A nanobody against a DUF1433 domain-containing protein from the Bacillus cereus group

The surface this nanobody covers is mostly a face of beta strands, rich in serine and threonine, with several acidic side chains and an exposed phenylalanine on a neighboring helical turn. All structures and binding effects here are inferred by computation, not observed.

Target: MTIIIIFFIGWCKNENNKEEEIINKAKEETIQYFKKTEGIDVTITDHEFGPKDFQTISISGYVTNDKTKEFTASVQYANNYHIGSISTTKNLELKN

Starting nanobody: QVQLVESGGGLVQAGGSLRLSCAASGYTSSIYETGWFRQAPGKEREGVAAMNVKGNDTLYADSVKGRFTISRDKGKNTVYLQMDSLKPEDTATYYCAARKRITFARFTYQWGQGTQVTVSS

Predicted complex (target, then binder):
Amino acid sequence: MTIIIIFFIGWCKNENNKEEEIINKAKEETIQYFKKTEGIDVTITDHEFGPKDFQTISISGYVTNDKTKEFTASVQYANNYHIGSISTTKNLELKN
Amino acid sequence: QVQLVESGGGLVQAGGSLRLSCAASGYTSSIYETGWFRQAPGKEREGVAAMNVKGNDTLYADSVKGRFTISRDKGKNTVYLQMDSLKPEDTATYYCAARKRITFARFTYQWGQGTQVTVSS
């Protein structure tokens, strides 16, 4: 087998690592945002990438120990993981 | 279901401007985000601009930043795309798309029929 096959395997692994890094960093930034800005501990439950051209990922979860208080944060991973917007259930009021 | 109707496309010379409109009707309370996508013949559909339902968060593709502006009418289900400094490479069918909430964490897209934008040199 040739150098070409080894390069392709490495390329596929590199793409998965990049997405995993984005997911993990976006989750961490979301947790830190809620802790620093709202004083709330949150548990992450899901993520969904937006269209590639917008370079966003949606991070969803709930207030730790209260699964009825849910949120979804839009994270701009090509803009220093800036939190662009947050939607919440009605029973979760954010100070900001 | 949500219905999306685009308007405002046409032929314009390079350097010119156009304003696209997208009117949403039906079950619009499900809309999380409304945006614009475009597709030129033989190319993949690409995102152009998007705005959340509150109108306080906007997203742009790198290729249109500084030239295109997404906006909305307050209290209405109409989203606009102001396209300035148009280039021939902006030629495409432009689609309005609504990102609809299925569950709190999951979304799907509803698409309009598209409006043609042609930029001549």

Numbering runs sequentially along each chain, without an antibody scheme. Every mutation is in the binder, and each trial is compared with the parent, the best design so far.

Trial 1. What happens when Tyr32 goes to Asn in CDR1 and Asp57 to Tyr in CDR2?

Prediction: The calculation favors the pair, which becomes the parent. Asp57 rests on target Gly84 and Ser85; Tyr57 also reaches Gln76 and hydrogen-bonds to Ser74, plausibly because a hydroxyl-bearing ring suits this flat, polar patch. Position 32 only grazes the target either way, and binder Arg99 loses its salt bridge to target Glu48.

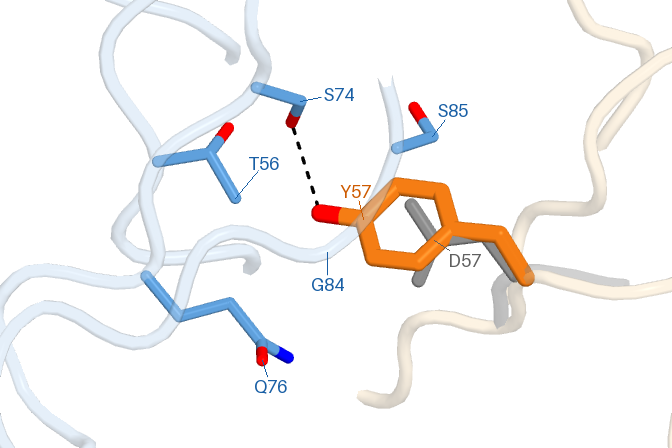
Asp57 to Tyr near Ser74, Gln76, Gly84 and Ser85, with the old side chain gray, the new orange and target residues blue. In every panel, a dashed line is a polar contact in that particular model; the discussion ignores those that don't recur across predictions.

Trial 2. What about Lys54 to Arg in CDR2, with Ile102 to Thr and Phe104 to Ile in CDR3?

Prediction: This set is disfavored. Positions 54 and 102 make no lasting contact. Phe104 lies against target Glu70, Phe71, Thr72, Thr88 and Thr89; the smaller Ile keeps the backbone hydrogen bond to Thr72 but stops packing against Thr72 and Thr89.

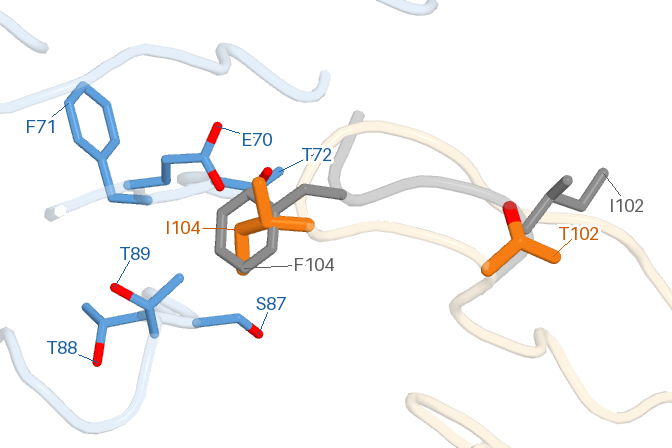
Phe104 to Ile and Ile102 to Thr near target Glu70, Phe71 and Thr72.

Trial 3. How do Tyr57 to Phe, Phe104 to Leu and Tyr109 to Phe fare?

Prediction: They are strongly disfavored, and no reliable binding arrangement emerges. Phe57 lacks the hydroxyl for target Ser74, Leu104 lacks the ring, and position 109, which meets target Pro51 in the parent, also loses a hydroxyl. Their effects cannot be separated.

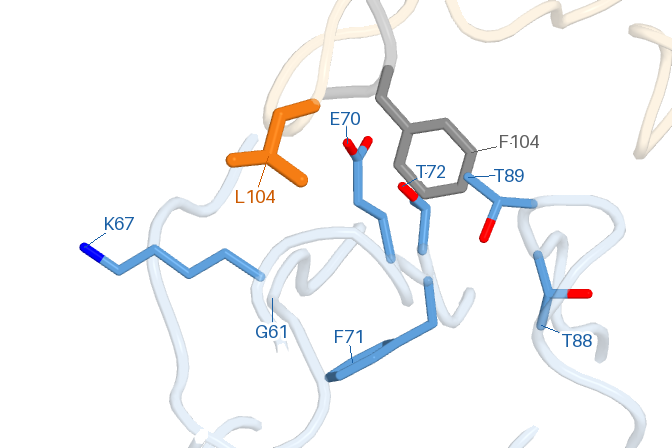
Phe104 to Leu near target Glu70, Phe71 and Thr72.

Trial 4. What follows from Leu59 to Ile in CDR2 and Phe107 to Leu in CDR3?

Prediction: The calculation strongly disfavors them. Leu59 spans target Phe54, Thr56 and Gln76, whereas Ile, branching nearer the backbone, reaches only Phe54. Leu107 gives up Phe107's packing on target Thr72 and backbone hydrogen bond to Glu48.

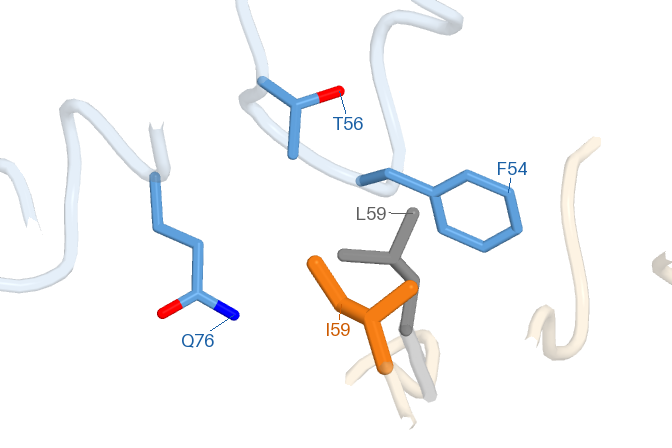
Leu59 to Ile near target Phe54, Thr56 and Gln76.

Trial 5. And Leu59 to Lys, with Arg106 to Glu in CDR3?

Prediction: Strongly disfavored, with no dependable placement on the target. Lys puts a charge where leucine meets target Phe54, and Glu replaces the salt-bridge partner of target Asp46 with a like charge. Either could be costly.

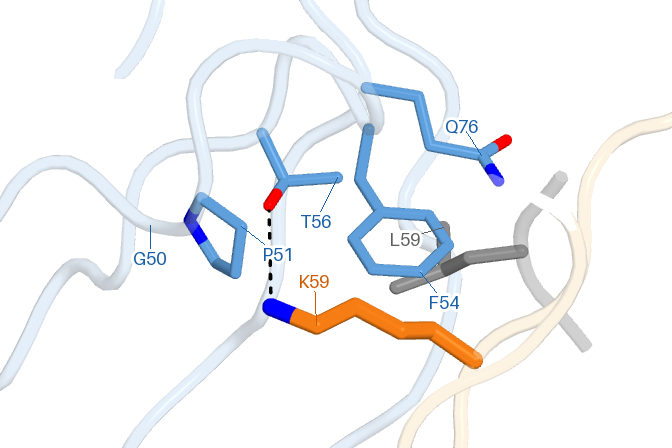
Leu59 to Lys near target Phe54, Thr56 and Gln76.

Trial 6. What comes of Ser30 to Asn in CDR1 and Arg101 to His in CDR3?

Prediction: These mutations are favored and carried forward. Position 30 has no stable contact before or after. His101 only brushes target Ser87, to which Arg101 hydrogen-bonds, while binder Phe104 now packs against that serine. The contacts do not clearly explain the gain.

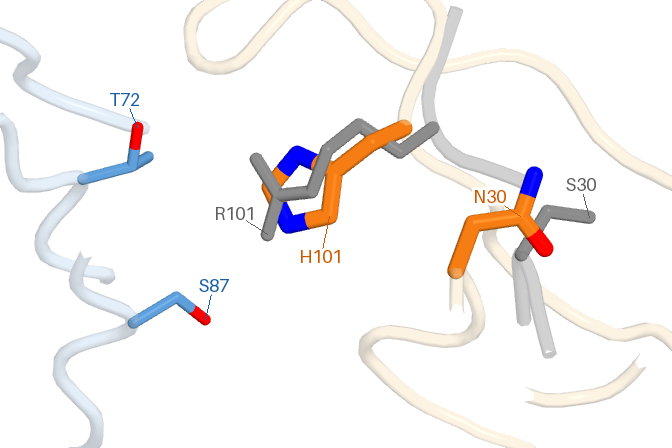
Arg101 to His and Ser30 to Asn, with target Thr72 and Ser87.

Trial 7. How does CDR3 respond to His101 to Thr, Phe104 to Thr and Ala105 to Arg?

Prediction: The trio is strongly disfavored, leaving the complex uncertain. Thr offers much less packing surface than Phe104, and Arg may crowd the spot where Ala105 meets target Asp46, despite the opposite charges. Position 101 has little contact to lose.

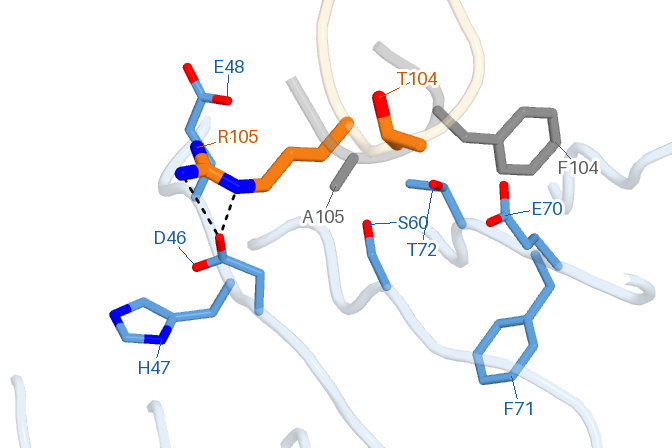
Phe104 to Thr and Ala105 to Arg near target Asp46, Glu70 and Thr72.

Trial 8. What of Lys54 to Tyr, Tyr57 to Glu and Phe104 to Tyr?

Prediction: The calculation strongly disfavors this combination. Position 54 stays uninvolved. Glu57 hydrogen-bonds to target His82 but retains only Gly84 of the old patch. Tyr104 hydrogen-bonds to target Thr45 and leaves Phe71 and Ser87 through Thr89. New polar contacts apparently fail to repay the lost packing.

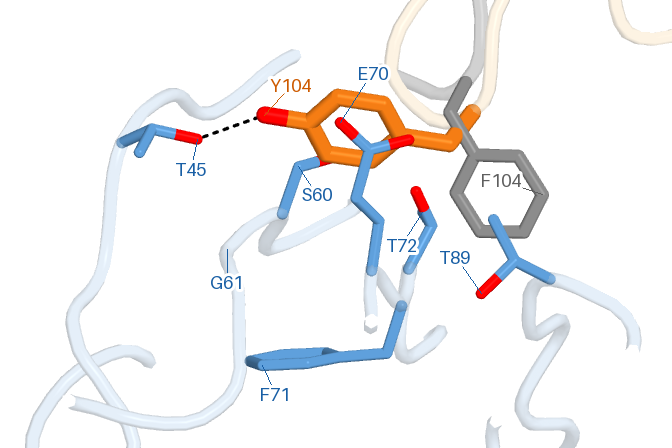
Phe104 to Tyr near target Thr45, Ser60 and Glu70.

Trial 9. What happens with Asn56 to Asp in CDR2, plus Lys100 to Leu and Phe104 to Met in CDR3?

Prediction: Favored by the calculation, this design becomes the parent. Positions 56 and 100 make no persistent contact. Long, flexible Met104 keeps nearly all the ring's packing and the backbone bond to target Thr72. Binder Arg106 loses its salt bridge and Phe107 its backbone bond, so the source of the gain is unclear.

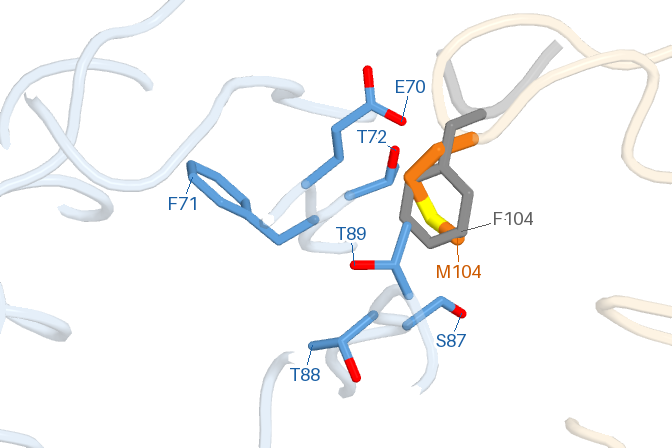
Phe104 to Met near target Glu70, Phe71, Ser87 and Thr89.

Trial 10. How about Ala50 to Pro and Leu59 to Ile in CDR2, with Arg99 to Ile in CDR3?

Prediction: They are strongly disfavored, and the binder sits differently. Positions 50 and 59 both leave target Phe54, with Ile59 moving to Asn79. Ile99 meets Phe54 instead, but cannot supply arginine's hydrogen bond to target Ser58.

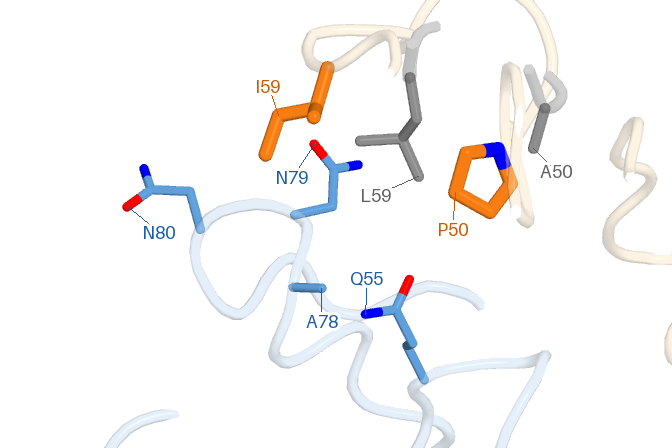
Leu59 to Ile and Ala50 to Pro near target Gln55 and Asn79, with the parent overlaid on the new pose.

Trial 11. What do Ala50 to Ile and Tyr57 to Phe do together?

Prediction: The pair is strongly disfavored. Ile50 still meets target Phe54, but Phe57 loses Ser74 and Ser85, and binder Leu59 slips off target Thr56. The missing hydroxyl may matter, as may the added bulk at 50.

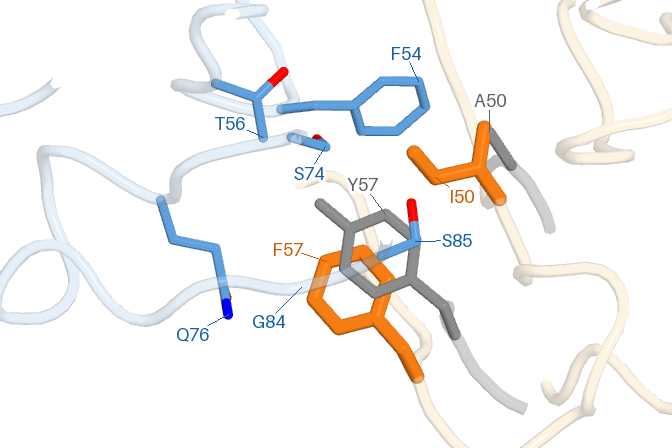
Tyr57 to Phe and Ala50 to Ile near target Phe54, Ser74 and Gln76.

Trial 12. And Tyr57 to Leu with Phe107 to His?

Prediction: The calculation strongly disfavors the result. Leu57 keeps only target Gly84, and His107 trades target Thr72 for Glu48. Binder Met104 also loses its backbone bond and some packing, suggesting that the CDR3 contacts support one another.

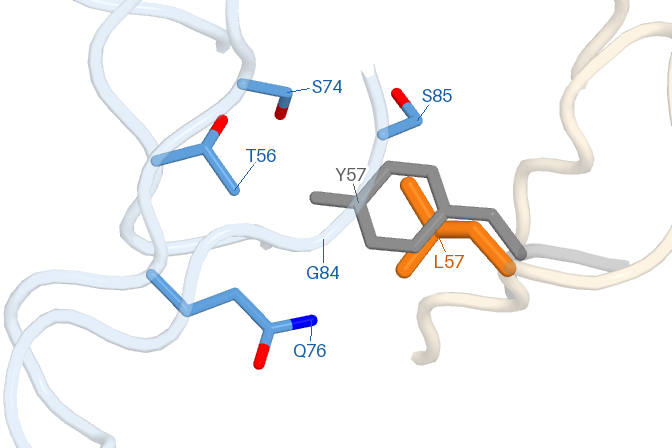
Tyr57 to Leu near target Ser74, Gln76 and Gly84.

Trial 13. What follows from Ala50 to Leu and Met104 to Val?

Prediction: Strongly disfavored. Leu50 keeps the contact with target Phe54, but Val104 holds none of methionine's, perhaps because it is too short. Binder Asn32 also loses the hydrogen bond it makes to target Ser87 in the parent.

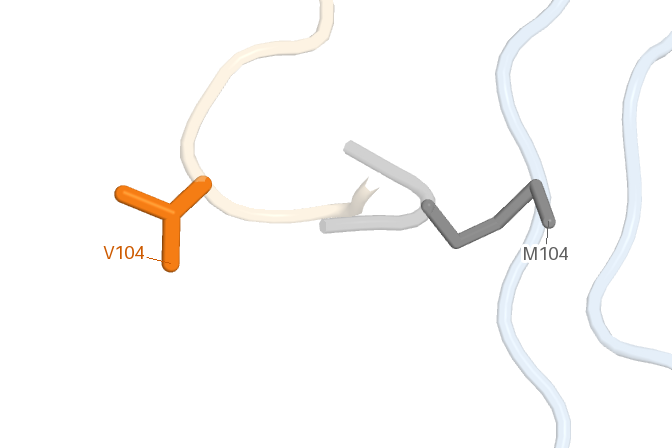
Met104 to Val, with the parent overlaid on the new pose and no target residue near enough to draw.

Trial 14. How does Met104 to Val fare alongside Arg99 to Tyr?

Prediction: This pair is strongly disfavored and yields no trustworthy complex. It removes the arginine that bonds to target Ser58 and again shortens side chain 104; either could contribute.

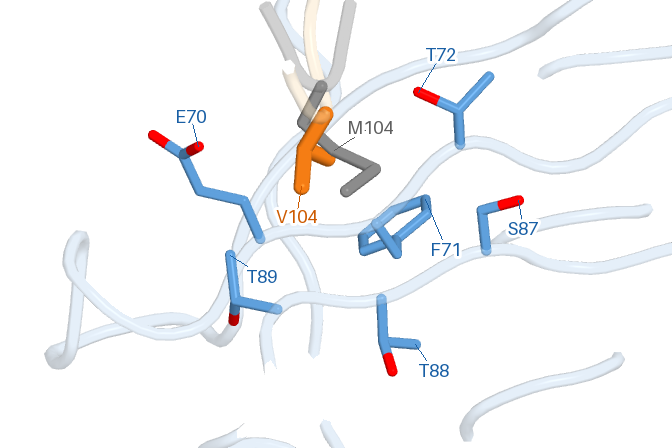
Met104 to Val near target Glu70, Phe71 and Thr88.

Trial 15. What about Asn32 back to Tyr, with Met104 to Leu?

Prediction: The calculation disfavors them. Tyr32 exchanges the hydrogen bond to target Ser87 for one to the Ser85 backbone, and Leu104 loses only Thr89. Binder Arg106 regains its salt bridge and Phe107 its backbone bond, so contacts alone do not account for the decline.

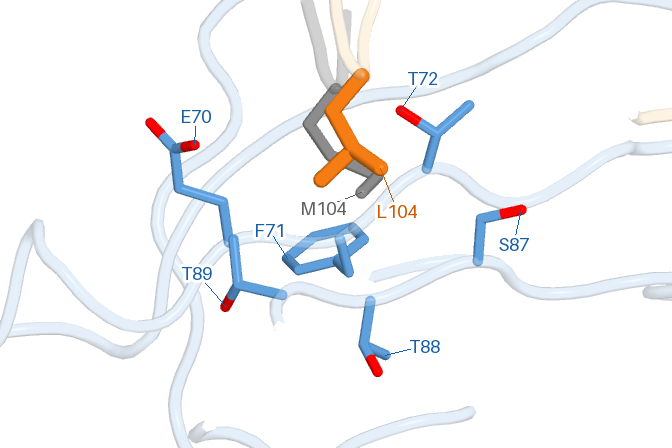
Met104 to Leu near target Phe71, Thr88 and Thr89.

Trial 16. And Met104 to Leu with Ala105 to Gly?

Prediction: These are strongly disfavored. Leu104 now merely skims target Asp46 and Glu70, and Gly105 loses alanine's packing on Asp46. Since Leu104 stays seated in trial 15, glycine may be loosening the loop.

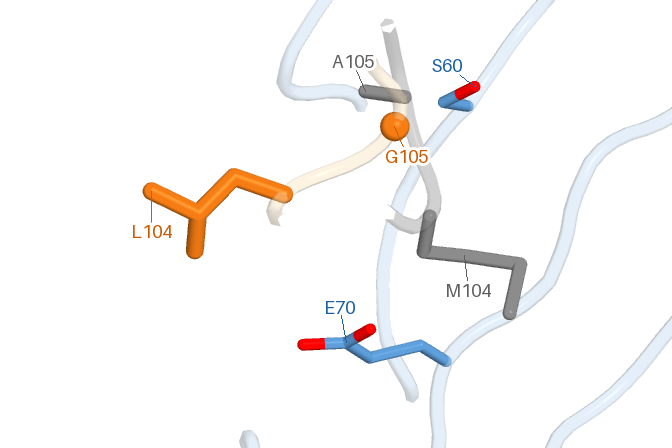
Met104 to Leu and Ala105 to Gly near target Ser60 and Glu70, with the parent overlaid on the new pose.

Trial 17. What comes of Ala50 to Gln, Tyr57 to Arg and Leu59 to Gly?

Prediction: The set is disfavored, and the binder shifts. Arg57 leaves target Ser74 to hydrogen-bond with Tyr33 and the backbone of Ile83 and Gly84. Gln50 and Gly59 abandon target Phe54, and the binder's framework loses its contacts with target Pro51 and Asp53.

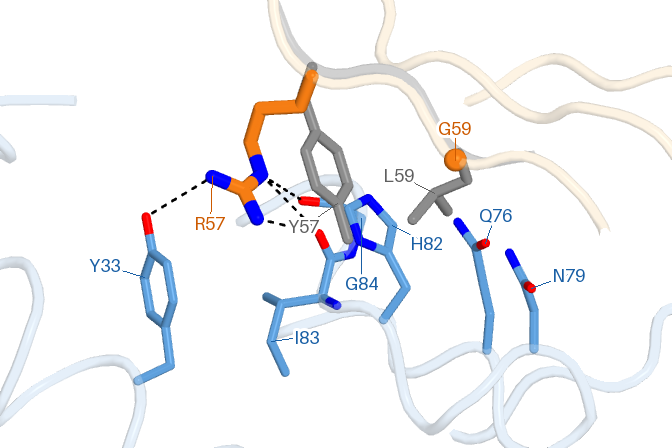
Tyr57 to Arg and Leu59 to Gly near target Tyr33, Gln76 and Ile83, with the parent overlaid on the new pose.

The best design overall comes from trial 9 and includes the mutations of trials 1 and 6. The calculation strongly favors it over the start, and its predicted interface is confident.

Final nanobody: QVQLVESGGGLVQAGGSLRLSCAASGYTSNINETGWFRQAPGKEREGVAAMNVKGDYTLYADSVKGRFTISRDKGKNTVYLQMDSLKPEDTATYYCAARLHITMARFTYQWGQGTQVTVSS

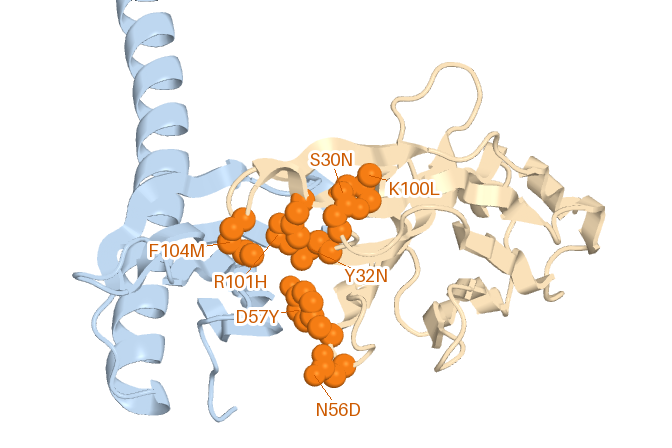
The final complex, with the target pale blue, the binder pale orange and side chains differing from the start as orange spheres.

What does this target want? Because mutations come in groups, individual preferences are inferences. The predictions favor Tyr at binder 57, covering target Gln76, Gly84 and Ser85 while hydrogen-bonding to Ser74. At binder 104 they favor a far-reaching nonpolar side chain, Met or Phe, lying between target Glu70 and Thr89 with its backbone bonded to Thr72.

Around target Phe54, they favor a small Ala at binder 50 and Leu at 59. Supporting contacts pair binder Asn32 with target Ser87, Arg99 with Ser58, Ala105 with Asp46 and Phe107 with Thr72, while framework Phe37 and Gly47 meet target Pro51 and Asp53.

The predictions argue against designs that replace Tyr57 or Leu59, enlarge position 50, or put a short, branched or polar side chain at 104. Broad packing appears to matter more than salt bridges, which the best design does without.